A nanobody against translation initiation factor IF-3

The starting design is a 120-residue nanobody with no reliably modelled position on its target, translation initiation factor IF-3 from Katanobacteria. Every structure and outcome here comes from comparing computed interfaces, and none is measured.

Target: MYLKLNEKIGSKEVRLIDQNGENVGVKSRDEAIKMAKELGLDLLEVSGSAVPPVCKIIDYNKYLYEQKGKLKKSKSKKTELKEFTMSPNISEGDLNVRIKRAKEFLEDGNMVKFTVKFKGREATYPERGEIKIKIIESELNGMGKVERPLQMVGQLMTVTFMPVSK

Starting nanobody: QVQLQESGGGLVQAGGSLRLSCAASGSTSGIFYMGWYRQAPGKEREQVAGILRDGLAWYADSVKGRFTISRDNDTVYLQMNSLKPEDTAVYYCAALERRGLLTESSFRYWGQGTQVTVSS

Computed backbone of the complex, before any changes:
Amino acid sequence: MYLKLNEKIGSKEVRLIDQNGENVGVKSRDEAIKMAKELGLDLLEVSGSAVPPVCKIIDYNKYLYEQKGKLKKSKSKKTELKEFTMSPNISEGDLNVRIKRAKEFLEDGNMVKFTVKFKGREATYPERGEIKIKIIESELNGMGKVERPLQMVGQLMTVTFMPVSK
Amino acid sequence: QVQLQESGGGLVQAGGSLRLSCAASGSTSGIFYMGWYRQAPGKEREQVAGILRDGLAWYADSVKGRFTISRDNDTVYLQMNSLKPEDTAVYYCAALERRGLLTESSFRYWGQGTQVTVSS
């Protein structure tokens, strides 16, 4: 991020946001700089694309500290939806592998969606899929909570979990 | 057309074991899912465990690891180990003849219940 401070601001006029975050209107750059320096602060151009550019009276060292914190947060994982598809006839072993993965995703703060896909005559026996979902709900208790309850639409039976707080 | 008869209830001390049985009689060829519900005084009836004809089973979290459901033809068993006072309830056997979701309203056949009392 390229920062324009004080005299490095190229416009003679600025839209000034004061130290309290209030928009105090258009001021000359030199007047805005004087106001900032009288407070022991700096004038920072926060939007150069505006006419006149938007500038803010800030504590520059505090601003750098906060930007460092925002860069750290922007590197953190965002919440994602992780999806699993399975047959109603999925083996116990394969189901347990998916549950273990789902637990890991929930610990990482992600949502998890399970889809039981029925093929052909399997859709006439939805209870097998429902039992598999009940097993999943039981295994995820305490780590994930149901965000979208079990639904069956056409050949798909789905349930969605969100991570438990913290 | 189908009658369910529970047995095996009784009084047991905490940490003890009981084995419930549910015998289905009558026109049983259409029964594909059997399960156990329980109702404690002042509480709503809750599902405990269920089993498909081919042996696929499910357990409520509160009983997982302590209870085992099994099936021998038209008889379903519930082995209850490490019993707690919180397991005190009337236990009902239920059966589902119609294909569909496993909700309480879908169960056509219910037993009359057997009392399980776990003393501290």

Numbering is sequential along each chain, not an antibody scheme. All substitutions are in the nanobody, and each mutant is compared with its parent, the best design so far.

Problem. L101 in CDR3 has no established partner. Does L101->D compromise binding relative to the parent?

Solution. Yes, the prediction is worse. The mutant also lacks a dependable pose, so no contact explains why.

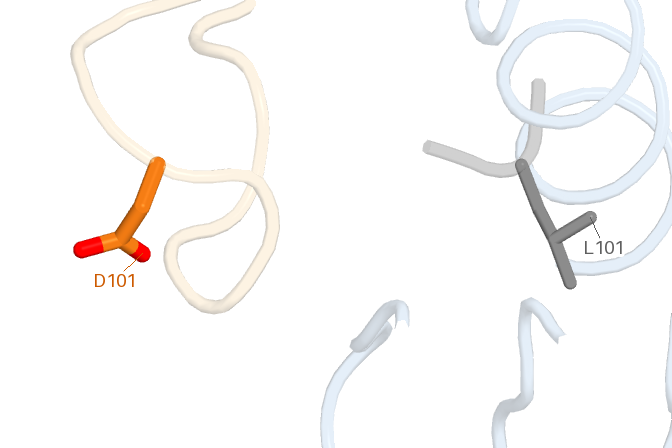
L101->D, with the parent laid onto the mutant's pose and no target residue near enough to draw; close-ups show old side chains gray, new ones orange and target residues blue. Each close-up shows one of several predicted models, with close polar atoms joined by dashes; the text goes by what most predictions agree on, which may be fewer bonds.

Problem. Suppose L56->F is introduced in CDR2, where the leucine has no assignable contacts. What happens to binding?

Solution. It probably weakens. The larger, aromatic side chain leaves the placement unresolved, and the cause is unclear.

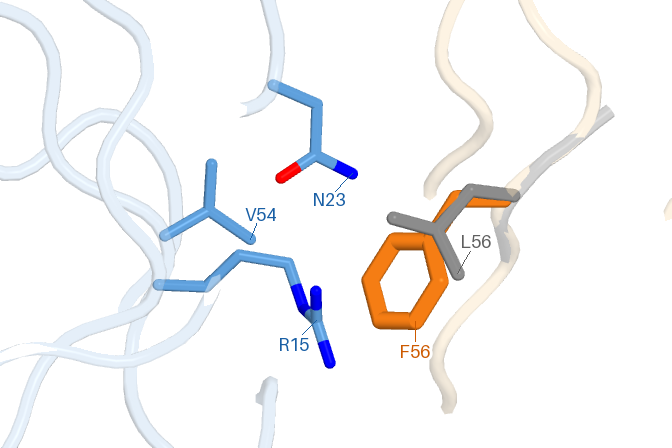
L56->F near target R15, N23 and V54, with the parent laid onto the mutant's pose.

Problem. Do D54->Q and W58->E in CDR2, with L102->N in CDR3, all at positions without known partners, undermine the parent?

Solution. Yes, predicted binding falls. Two hydrophobic side chains become polar and a charge moves, but with no trustworthy pose none can be singled out.

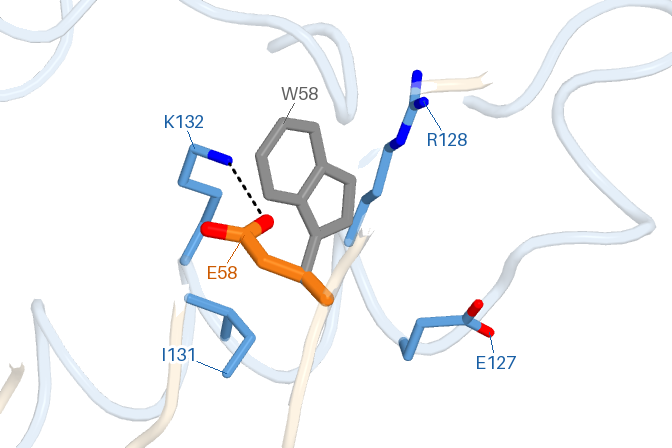
W58->E near target E127, R128, I131 and K132, with the parent laid onto the mutant's pose.

Problem. Are A57->R in CDR2 and L101->Y and L102->K in CDR3, again without defined contacts, bad news for binding?

Solution. Yes, modelled binding suffers. The added bulk and positive charge bring no settled interface to interpret, so the starting design remains the parent.

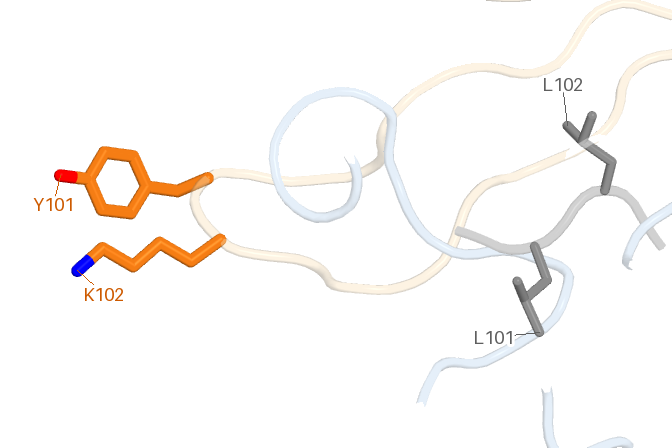
L102->K and L101->Y, with the parent laid onto the mutant's pose and no target residue near enough to draw.

Problem. Would Y33->L in CDR1, W58->Y in CDR2 and R99->H in CDR3, none yet placed against the target, tighten or loosen the grip?

Solution. They are predicted to tighten it, and a credible pose appears. The nanobody's Y58 rests against target I131 and K134, while L33 grazes I131. Its H99 meets target Y125 and E127, hydrogen bonding to the latter. This mix of nonpolar and polar contact plausibly anchors the loops, though credit belongs to the group. All three substitutions are carried forward.

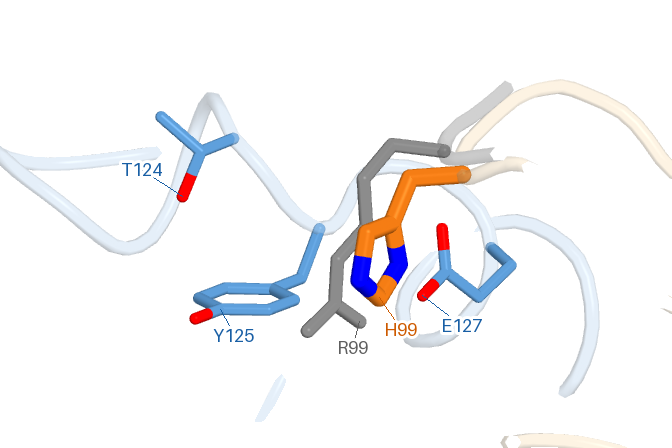
R99->H with target T124, Y125 and E127.

Problem. L52 in CDR2 lies against target R128 and I131. Does L52->D compromise binding?

Solution. Yes, the prediction worsens and the pose becomes uncertain. Although aspartate could in principle pair with arginine, it probably makes a poor cover for the hydrophobic I131.

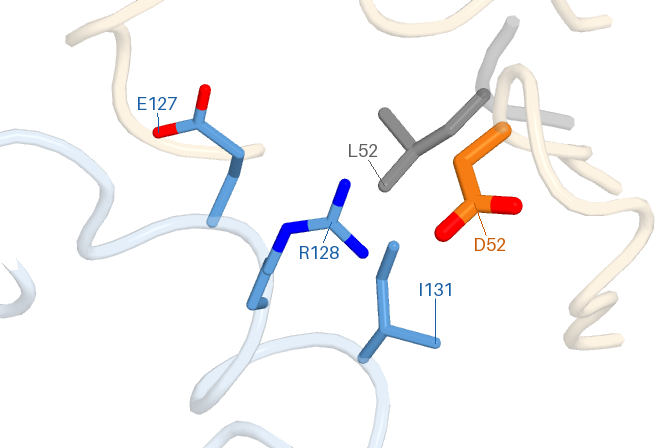
L52->D with target E127, R128 and I131.

Problem. L102 contacts target E127, E130, I131 and K134, and its backbone hydrogen bonds to E130. Suppose L102->I is introduced. What happens?

Solution. Binding likely improves, and I102 joins the parent. It keeps the backbone bond and all its neighbours except K134, while the nanobody's L52 loses target R128. These losses do not explain the gain; perhaps branching close to the backbone steadies the loop.

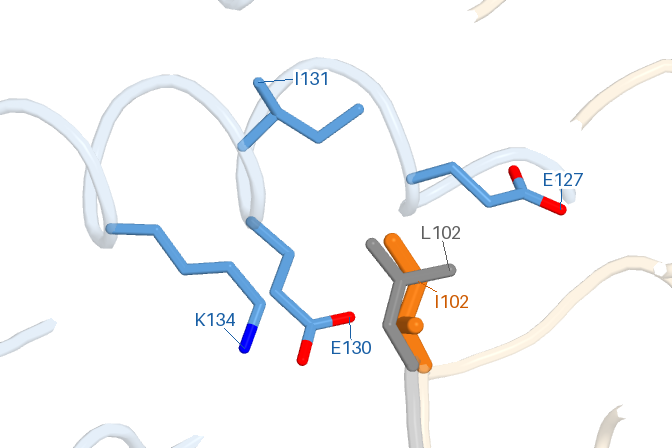
L102->I with target E127, E130, I131 and K134.

Problem. F32 in CDR1 touches target E127, Y58 covers target I131 and K134, and H99 meets target Y125 and hydrogen bonds to E127. Do F32->N, Y58->W and H99->Y undermine the parent?

Solution. Yes, predicted binding falls sharply, and the nanobody can no longer be placed reliably. Altering several contacts together may disrupt the fit, but this mutant cannot apportion the damage.

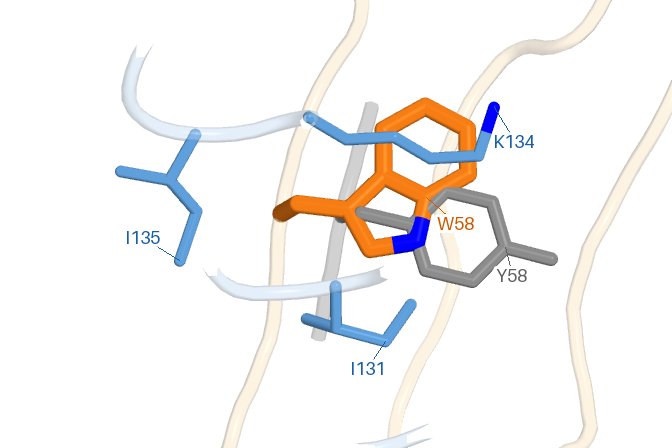
Y58->W with target I131, K134 and I135.

Problem. L56 lies against target R128, I131 and K132, L101 against target P126, E130 and L150, and I102 against target E127, E130 and I131. Are L56->A, L101->T and I102->R bad news?

Solution. Yes, modelled binding suffers badly and no convincing pose remains. Each substitution shrinks a hydrophobic side chain or makes it polar, so their combined loss of nonpolar packing is a reasonable suspect.

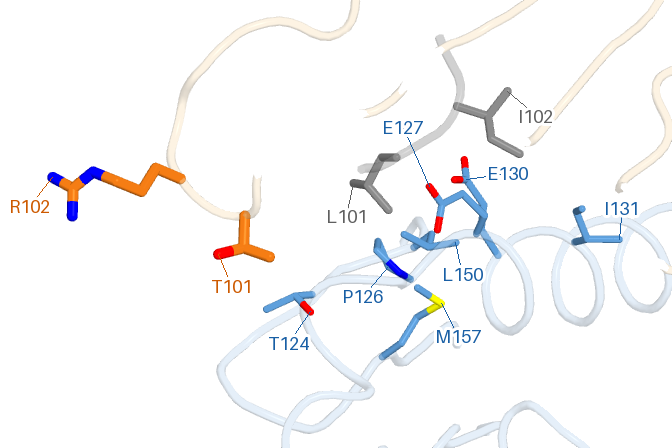
I102->R and L101->T, laid onto the parent's pose, with target T124, P126, E127, E130, I131, L150 and M157.

Problem. F32 leans on target E127. Would F32->P tighten or loosen the grip?

Solution. The prediction is a tighter grip, and P32 is kept. Proline only brushes E127, but the nanobody's framework Q47 gains a hydrogen bond to target K134 and L52 regains target R128, while L101 leaves target L150. The benefit seems indirect, possibly from a stiffer CDR1 or from removing a bulky ring.

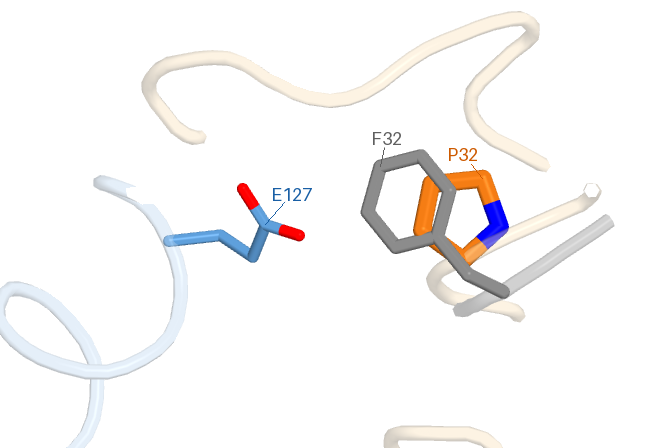
F32->P with target E127.

Problem. H99 sits against target Y125 and E127 and hydrogen bonds to E127. Does H99->Y alone compromise binding?

Solution. Yes, the predicted loss is large. Tyrosine touches both residues but makes no hydrogen bond. Histidine's compact ring probably positions a donor for the glutamate that tyrosine's more distant hydroxyl cannot replace. This may also have hurt the earlier triple mutant containing Y99.

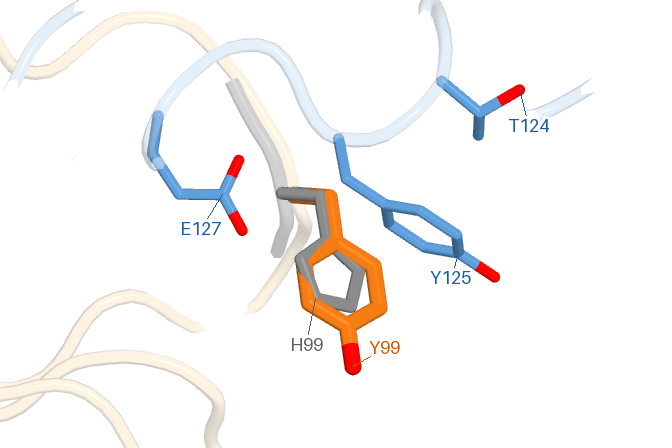
H99->Y with target T124, Y125 and E127.

Problem. G100 in CDR3 hydrogen bonds through its backbone to target E127. Suppose G100->M is introduced. What happens?

Solution. Probably little changes, and the parent keeps glycine. The backbone bond survives, which likely explains the tolerance for a side chain. The nanobody's Q47 loses its bond to target K134, suggesting that contact is not essential.

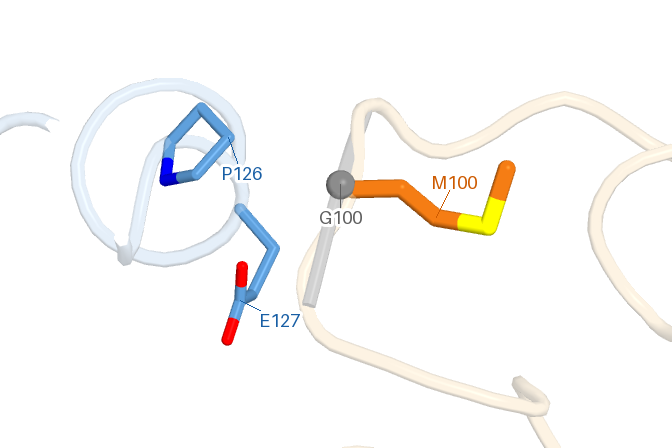
G100->M with target P126 and E127.

Problem. D54 forms a salt bridge with target R128. Does D54->Q undermine what the parent does well?

Solution. Yes, predicted binding drops steeply. The neutral glutamine hardly reaches R128. Elsewhere the nanobody's L33 settles against target I131 and L101 loses target P126. The missing charge pair is the likeliest cause.

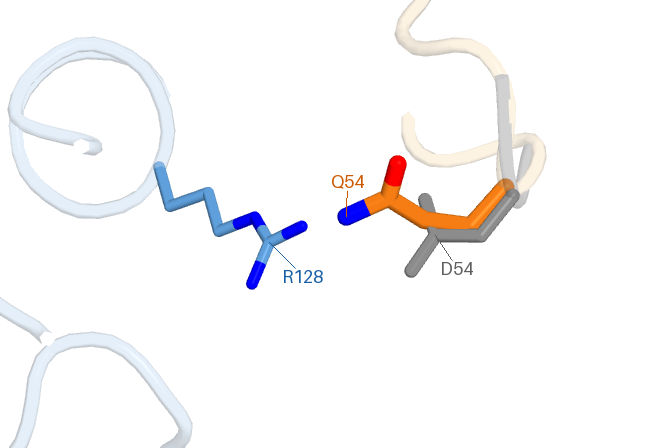
D54->Q with target R128.

Problem. A57 skims target I131 and I135, L101 contacts target P126 and E130, and I102 contacts target E127, E130, I131 and, in this parent, K134. Are A57->Y, L101->I and I102->V bad news?

Solution. Yes, modelled binding is much worse. Y57 still only skims the same residues, and I101 trades its partners for target M152. V102 keeps its backbone bond to E130 but loses I131 and K134, while L52 picks up target E127. Shape and reach in CDR3 may matter as much as hydrophobicity, though no substitution is isolated.

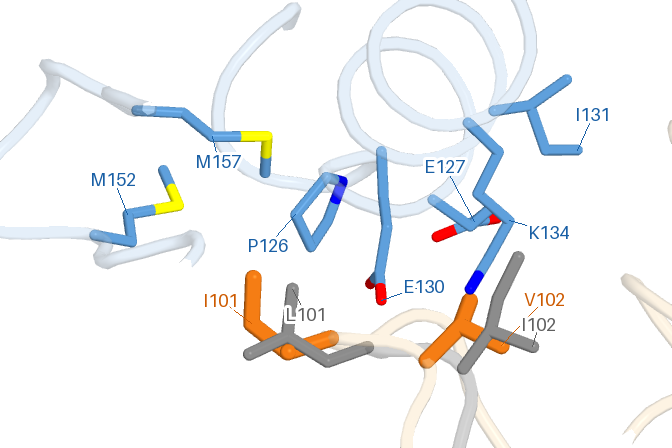
I102->V and L101->I with target P126, E127, E130, I131, K134, M152 and M157.

Problem. Y58 rests on target I131 and K134. Would Y58->Q tighten or loosen the grip?

Solution. It is expected to loosen it greatly, and the pose becomes unreliable. Flexible, polar glutamine probably cannot replace a flat ring lying over isoleucine and the hydrocarbon stem of lysine. Not every ring need serve, since tryptophan appears here only in designs without a firm pose.

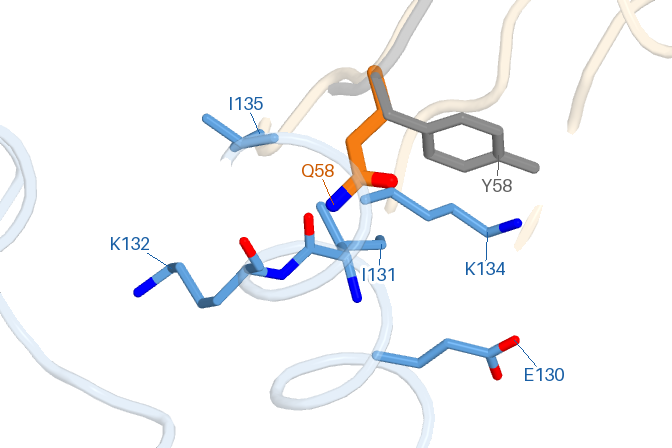
Y58->Q, laid onto the parent's pose, with target E130, I131, K132, K134 and I135.

The best design overall carries F32->P, Y33->L, W58->Y, R99->H and L102->I. Its interface is modelled with confidence, and its predicted binding is far better than the start's.

Final nanobody: QVQLQESGGGLVQAGGSLRLSCAASGSTSGIPLMGWYRQAPGKEREQVAGILRDGLAYYADSVKGRFTISRDNDTVYLQMNSLKPEDTAVYYCAALERHGLITESSFRYWGQGTQVTVSS

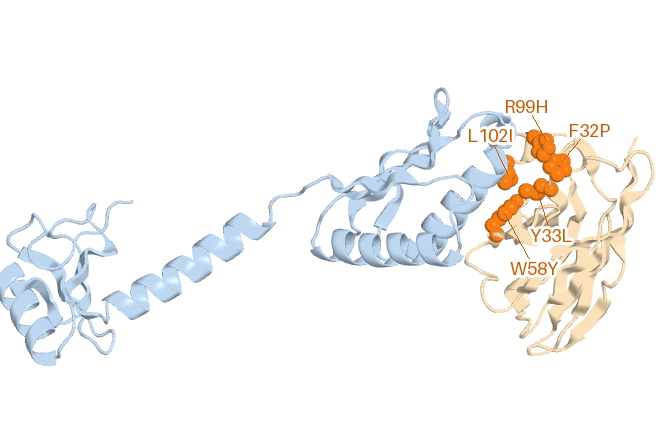
The final complex, with the target pale blue, the nanobody pale orange and side chains that differ from the start as orange spheres.

What does this target want? The predictions favor a binder that covers the largely helical stretch from target Y125 to N141, with hydrophobic side chains around I131 and polar partners for the nearby charges. On the nanobody, that means leucines at 52 and 56, tyrosine at 58 and isoleucine at 102 around target I131, with leucine at 101 against target P126 and E130. The support for L56 and L101 in this pose comes only from combined mutants.

The favored polar partners are aspartate at 54 for target R128 and histidine at 99 for target E127, alongside backbone hydrogen bonds from 100 to target E127 and from 102 to target E130. Proline is preferred to phenylalanine at 32, and 100 tolerates methionine. In the framework, D61 hydrogen bonds to target S138 and N141, and K64 bonds to target S138 and forms a salt bridge with E139, although neither is tested by substitution.

The predictions argue against placing a negative charge at 52, removing the one at 54, swapping tyrosine for glutamine at 58, or giving up the hydrogen bond at 99. They also discourage reshaping several of the hydrophobic contacts at once.